A binder to this site on RsfS, the bacterial ribosomal silencing factor, faced a mixed chemical problem. Aromatic and aliphatic side chains offered surface to bury, but beside them lay polar and acidic loops, whose groups need new hydrogen-bond partners when stripped of water.

Target sequence: MSEMAISMKEKVELIKKVMEDKKAKNIIDINVGLKSSIADYFVICTGNTNKTIQAIADELTEKMELENLKILSISGYRDANWILIDFGDIIVHVFDEDTRDFYRIEELWS

Starting nanobody: EVQLVESGGGLVQPGGSLRLSCAASGVSFRTLIMGWFRQAPGKGREFVATHVDRGGRVRTNYADSVKGRFTISRDNAGNSVYLQMNSLRAEDTAVYYCLFILTDSVTGDSPGYYWGQGTQVTVSS

Backbone model:
């Protein structure tokens, strides 16, 4: 048993706290497919500029690794209109406003 | 360019079965989530089922309305997803869309949500 294990909800809240600290907007979490047993969470936010979006992703990478939440992959970092960070059971989406409005992911999964 | 092609829809009587298929073509991708959604007339798209495979861990999720009747699966190559629909009911009538959430397997460039064109399922006596 790991002494460092934190719950899924605690991981989600830590991610949201990092987003808040980096001044992300419209921060939400969605329990995608949670109706019975195992759930993947989306945590979604908006950054104002490509550099802000990259900074949010950088801080998440650093802070979550300290909590043993390992990054499986990161996509879209260079263009930074949508960065997808795969933490395993949690997928983080950092959007610019236009891209978030286009895809409307929270409406699809809620 | 990535294209998703659904097939297998049709007209079926209540209690019948259909098997939907969705094949991805285009470029090499690492698929994060594969799923099925449906849209009945006058309604928004509704979640039906997802298949998530990350690092060998496979998870499936189903909407409560289809649990026990529908089964999502994928082929070994990971480029096709299937929806076996059994014990169909009139309320299952909808256009069914597959969804792939993909990342570029080579560089990790921009992710994408890719939808198929939809396939009609009509359950009517």
């Amino acid at each position: 048993m790991s002494e460092m294990a934190i719950s899924m909800k605690e991981k989600v809240e830590l991610i949201k706290k990092v987003m808040e600290d980096k001044k992300a907007k419209n921060i939400i979490d969605i329990n995608v497919g949670l109706k019975s047993s195992i759930a993947d969470y989306f945590v979604i936010c908006t950054g104002n500029t490509n550099k802000t979006i990259q900074a949010i992703a950088d801080e998440l990478t650093e802070k979550m690794e300290l909590e043993n939440l390992k990054i499986l992959s990161i996509s879209g970092y260079r263009d930074a209109n949508w960065i997808l960070i795969d933490f395993g059971d949690i997928i983080v989406h950092v959007f610019d406003e236009d891209t978030r409005d286009f895809y409307r992911i929270e409406e699809l999964w809620s | 360019e990535v294209q998703l092609v659904e097939s297998g829809g049709g007209l079926v009587q209540p209690g019948g079965s259909l098997r939907l298929s969705c094949a991805a073509s285009g470029v090499s991708f690492r698929t994060l989530i594969m799923g099925w959604f449906r849209q009945a007339p006058g309604k928004g798209r509704e979640f039906v089922a997802t298949h998530v495979d990350r690092g060998g861990r496979v998870r499936t999720n189903y909407a409560d309305s289809v649990k026990g009747r529908f089964t999502i699966s994928r082929d070994n190559a990971g480029n096709s997803v299937y929806l076996q629909m059994n014990s169909l009911r009139a309320e299952d009538t909808a256009v069914y869309y597959c969804l792939f959430i993909l990342t570029d397997s080579v560089t990790g460039d921009s992710p994408g949500y890719y939808w198929g064109q939809g396939t009609q399922v009509t359950v009517s006596s």

All structures and effects on binding were computed with a model rather than measured. Numbering ran sequentially along each chain, without an antibody scheme. Every variant was made by mutating the running best, initially the starting nanobody.

The first variant was L99I/P111L, in CDR3. Binder L99 grazed target L108 and W109, while P111 rested against target S75, W82 and L84. Predicted affinity was lower. The model could not place the variant reliably, so no contacts explained the loss.

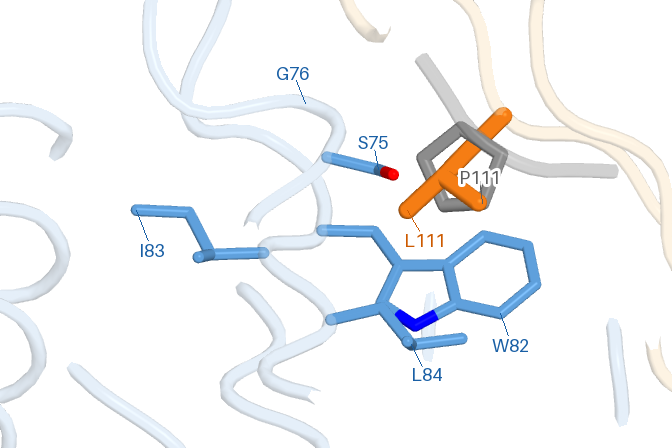
P111L near target S75, W82 and L84, with the old side chain gray, the new one orange and target residues blue. Dashes in these pictures mark polar contacts in a single prediction; the text follows the consensus of the predictions, so the two can differ.

In I33V/R54K/D109W, binder I33 had brushed target W109, R54 had formed a salt bridge with target D86, and D109 another with target R78. This variant was less likely to bind, by the model. Its pose was uncertain, though losing the charge opposite R78 may have contributed.

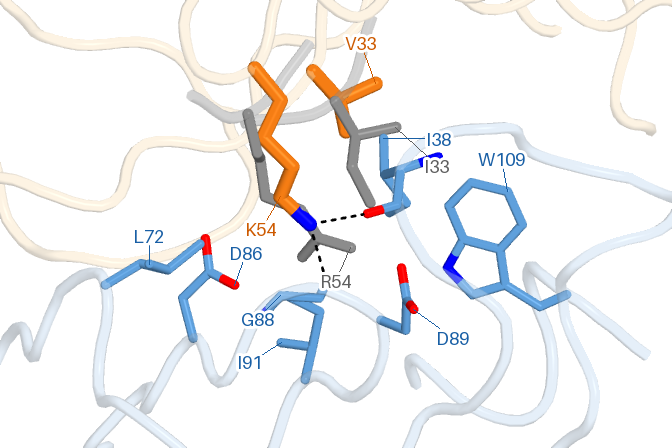
R54K and I33V near target D86, G88 and W109.

T50S/G108W/P111N replaced a threonine against target W109, a glycine skimming target I74 to G76, and the proline on target W82 and L84. Predicted affinity fell, and no dependable pose emerged. Tryptophan may have been too bulky for the glycine's place.

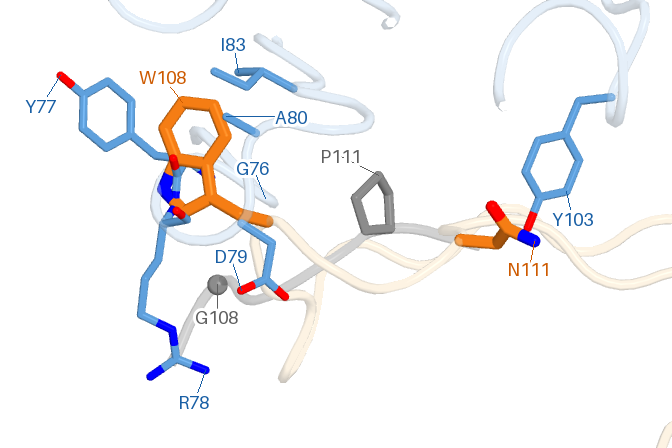
P111N and G108W laid onto the earlier pose, near target G76, R78 and D79.

R54F/P111S removed the same proline and the arginine paired with target D86. Predicted affinity was about the same, and the running best stayed. Without a trustworthy pose, this tolerance went unexplained.

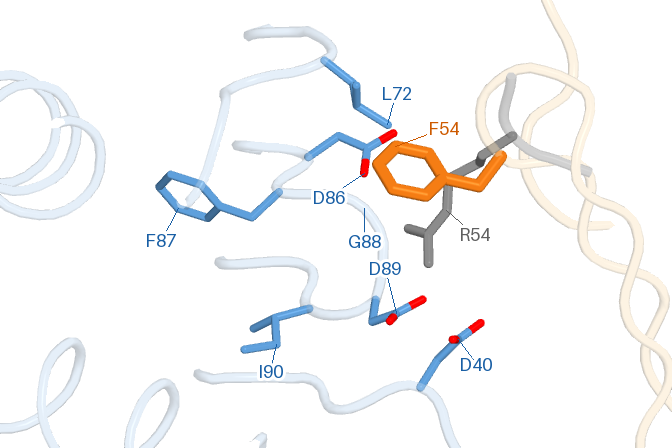
R54F laid onto the earlier pose, near target D86 and G88.

T50K/G108F/G112V changed the threonine on target W109 and the glycines lightly touching target G76 and W82, respectively. The model rated binding less likely. It found no clear pose, but the larger side chains may have crowded the interface.

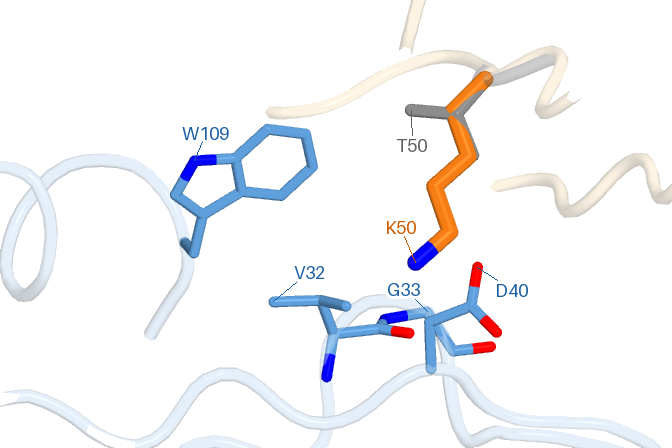
T50K laid onto the earlier pose, near target D40 and W109.

R30N/G112I altered a CDR1 arginine hydrogen-bonded to target S73 and the glycine beside target W82. Predicted affinity dropped, with the placement unresolved. As in the previous variant, a branched residue at 112 may have restricted the CDR3 backbone.

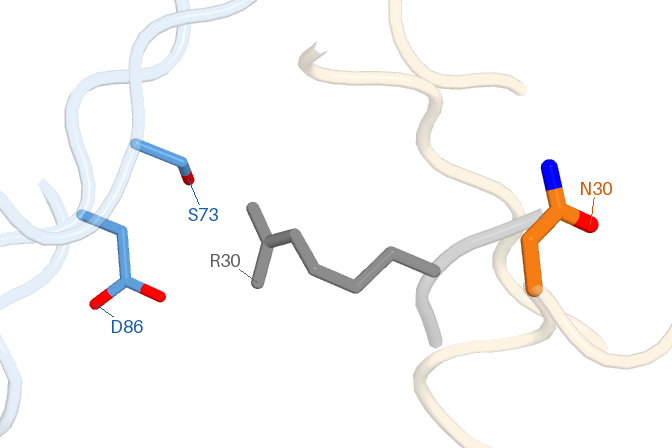
R30N near target S73 and D86.

Before R30H/R59H/D109W, binder R30 bonded to target S73, R59 paired with target D40 and D89, and D109 with target R78. The result was lower predicted affinity. Lost charge pairing was a plausible cause, although there was no reliable pose to check.

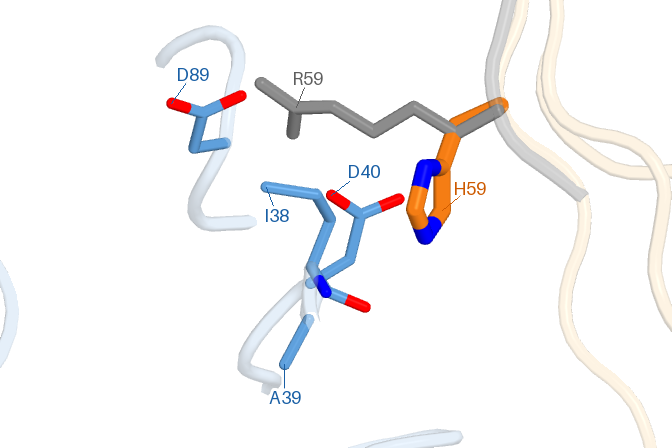
R59H laid onto the earlier pose, near target D40 and D89.

P111I/Y113L changed the proline on target S75, W82 and L84, and a tyrosine that touched target W82, Y103, I105 and L108 and hydrogen-bonded to W109. Predicted affinity was far higher, making this the running best. The pose shifted: I111 added target G76 to the proline's contacts, L113 kept W82 and Y103, and binder D109 gained a backbone hydrogen bond with target D79. The aliphatic pair probably let CDR3 settle differently, though neither mutation could be credited alone.

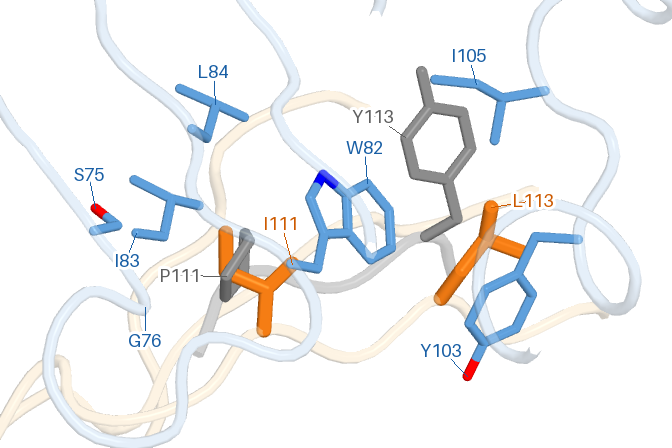
P111I and Y113L near target W82, L84 and Y103.

Next came R30S/I33E/V52S. In the shifted pose, binder I33 lay against target F42, while R30 and V52 only grazed target S75 and I91, respectively. By the model, binding was far more likely, and all three mutations were carried forward. S30 made no lasting contact, but E33 in CDR1 hydrogen-bonded to target S36 and S37, and S52 in CDR2 to S37. Polar side chains apparently satisfied this loop as hydrocarbon ones could not.

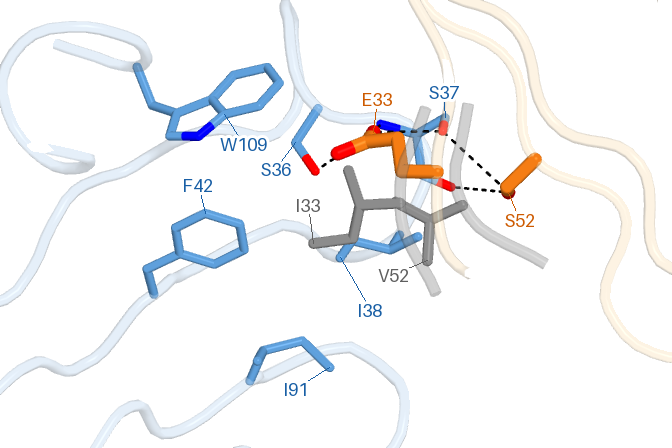
I33E and V52S near target S36, S37 and I38.

S52D/L99Y/S110N replaced that serine on target S37, a leucine now against target W109, and a serine at the edge of target G76 and D79. Predicted affinity fell sharply. D52 lost hold of the target, Y99 barely reached W109, and binder E33 lost its bond to target S36. A second carboxylate near E33 may have disrupted the polar network.

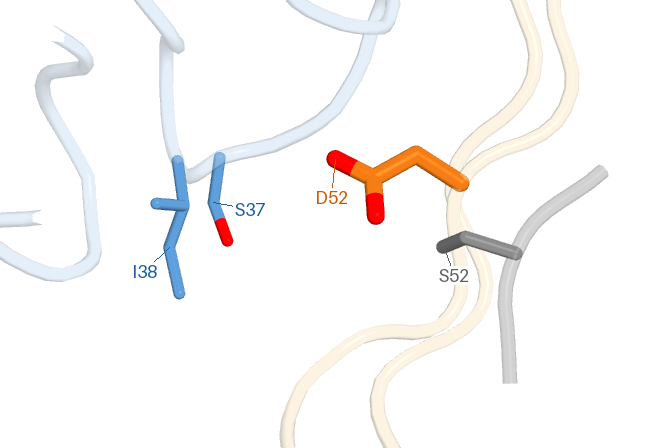
S52D near target S37 and I38.

R54K/R59I exchanged the CDR2 arginines paired with target D86 and D40, respectively; R59 also bonded to the backbone of target G33 and A39. The variant had lower predicted affinity. K54 kept its salt bridge, whereas I59 merely leaned on target S37, suggesting that the cost lay at position 59.

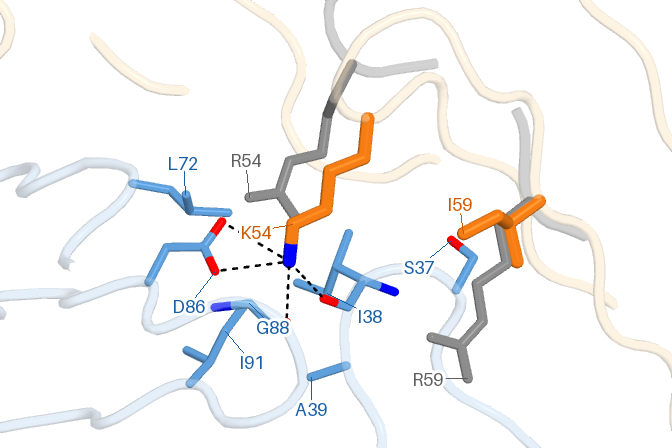
R54K and R59I near target S37, A39 and D86.

S52Y/R57Y put tyrosines in place of the serine bonded to target S37 and an arginine with no stable partner. Binding became much less likely in the model. Y52 reached target I38 and D86, and Y57 met target G88, but the serine's bonds to S37 vanished. The ring was probably too large for the space beside that loop.

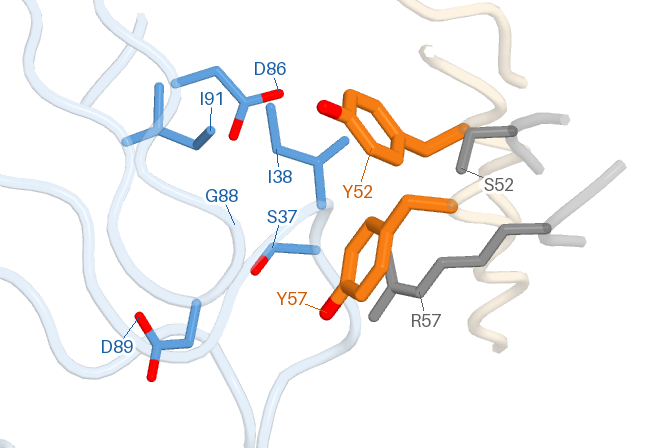
S52Y and R57Y near target S37, D86 and G88.

In R54K/D104E/I111V, binder R54 had engaged target D86 and the I38 backbone, D104 had no regular contact, and I111 had sat on target W82 and L84. Predicted affinity was higher, and this became the running best. K54 kept the arginine's partners and added a bond to the target G88 backbone, V111 touched target S75 as well as W82 and L84, and E104 stayed free. Binder T50 also gained bonds to target S37. The smaller residues may have allowed a closer fit, but no mutation was isolated, and R54K had also appeared in variants that lost ground.

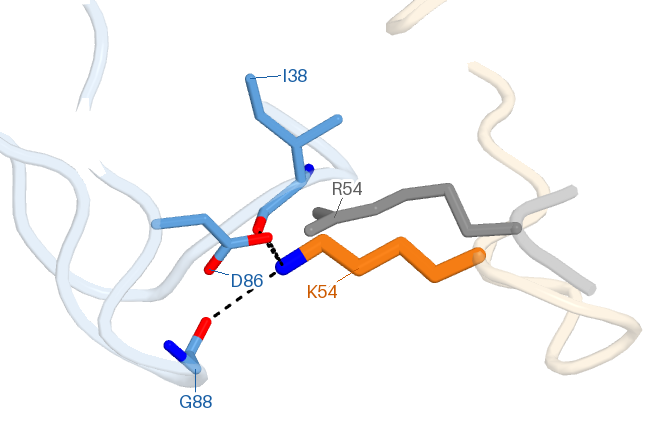
R54K near target I38, D86 and G88.

T50I/S52T/L113P changed a threonine bonded to target K35 and S37, the serine on target S37 and I38, and the leucine against target W82 and Y103. Predicted affinity was far lower, with no credible pose. Isoleucine's lack of a hydroxyl, added bulk at 52 or proline's rigid backbone could each have been responsible.

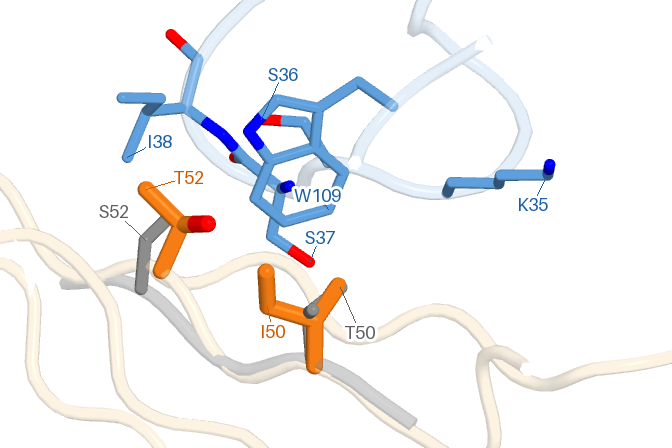
T50I and S52T laid onto the earlier pose, near target K35, S37 and W109.

S28T/S52I/L113Y involved a CDR1 serine without steady contacts, the serine bonded to the target S37 backbone, and the leucine on target W82 and Y103. The model judged this variant far less likely to bind. Y113 regained broad contact with the target's helical residues, but I52 made no hydrogen bond, and binder K54 lost its salt bridge to target D86. Extra packing seemingly could not repay the disturbance in CDR2.

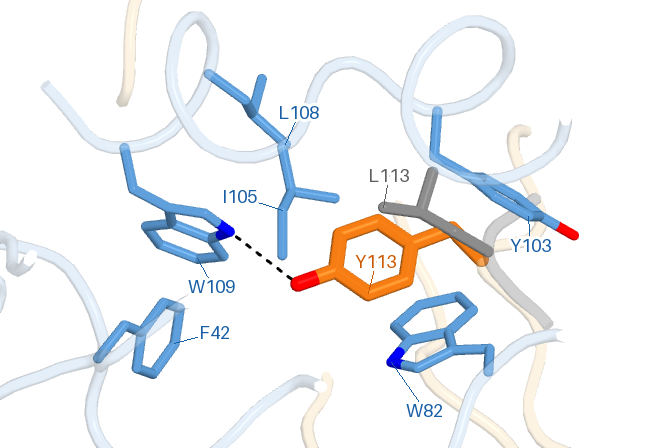
L113Y near target W82, Y103, L108 and W109.

T50V/S52N/L113I replaced the hydroxyl-bearing residues at target S37 and the leucine on target W82 and Y103. A large drop in predicted affinity followed. I113 kept the same partners and N52 bonded to S37 through its backbone, but V50 made no hydrogen bonds, and binder E33 lost bonds to target S36 and S37. Even modest changes appeared enough to unsettle this network.

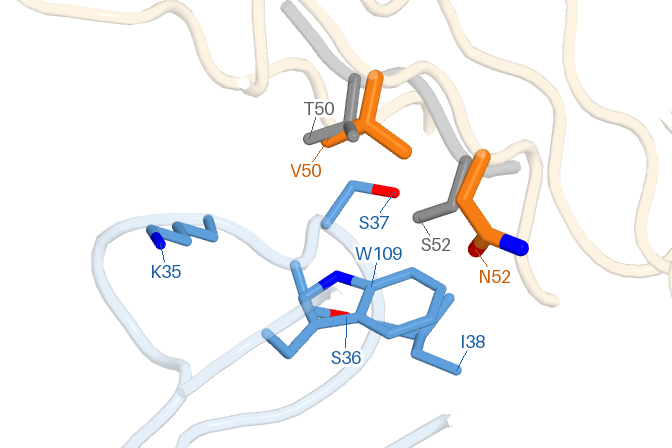
T50V and S52N near target S36, S37 and I38.

In L99Y/G108A/D109A, binder L99 had rested on target W109, G108 had bonded backbone to backbone with target G76, and D109 had done so with target D79 while touching R78. Predicted affinity was lower. Those contacts all survived and so did not explain the result. The effect may have been indirect, since binder E33 left target W109 and T50 lost its bond to target K35.

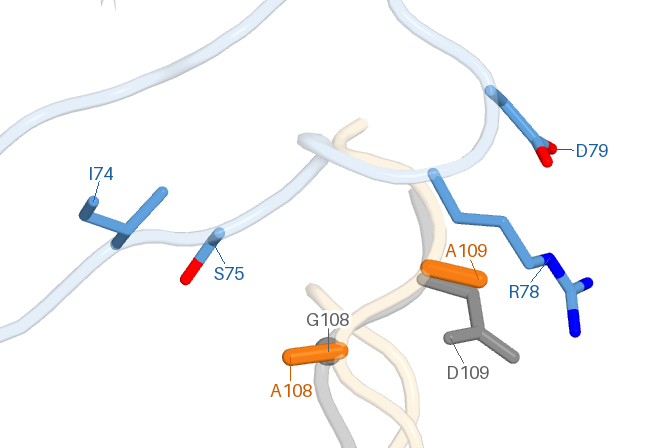
D109A and G108A near target S75, R78 and D79.

The best design overall carried R30S/I33E/V52S/R54K/D104E/P111V/Y113L. It had a confidently modelled interface and far higher predicted affinity than the starting nanobody.

Final sequence: EVQLVESGGGLVQPGGSLRLSCAASGVSFSTLEMGWFRQAPGKGREFVATHSDKGGRVRTNYADSVKGRFTISRDNAGNSVYLQMNSLRAEDTAVYYCLFILTESVTGDSVGLYWGQGTQVTVSS

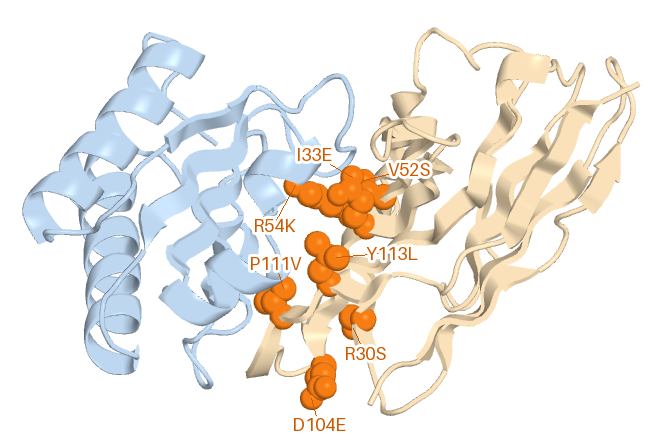
The final complex, with the target pale blue, the binder pale orange and side chains that differ from the start as orange spheres.

The predictions favored a binder that met each part of this site with matching chemistry. At the target loop from K35 to I38, that meant hydrogen-bonding side chains: glutamate at binder position 33 and small hydroxyl residues at 50 and 52. Target D86 and D40 were matched by positive charges, lysine at 54 and arginine at 59. Over target W82, L84 and Y103, the model preferred a compact aliphatic pair, valine or isoleucine at 111 with leucine at 113. Binder F37, L99 and W115 covered target L108 and W109, while the backbone of binder G108 and D109 paired with target G76 and D79.

The predictions disfavored variants that enlarged S52, replaced T50 or G108, or removed the charge at 59, even when new contacts appeared. Because these mutations always came with others, each warning remained an inference, best supported for keeping a small serine beside target S37.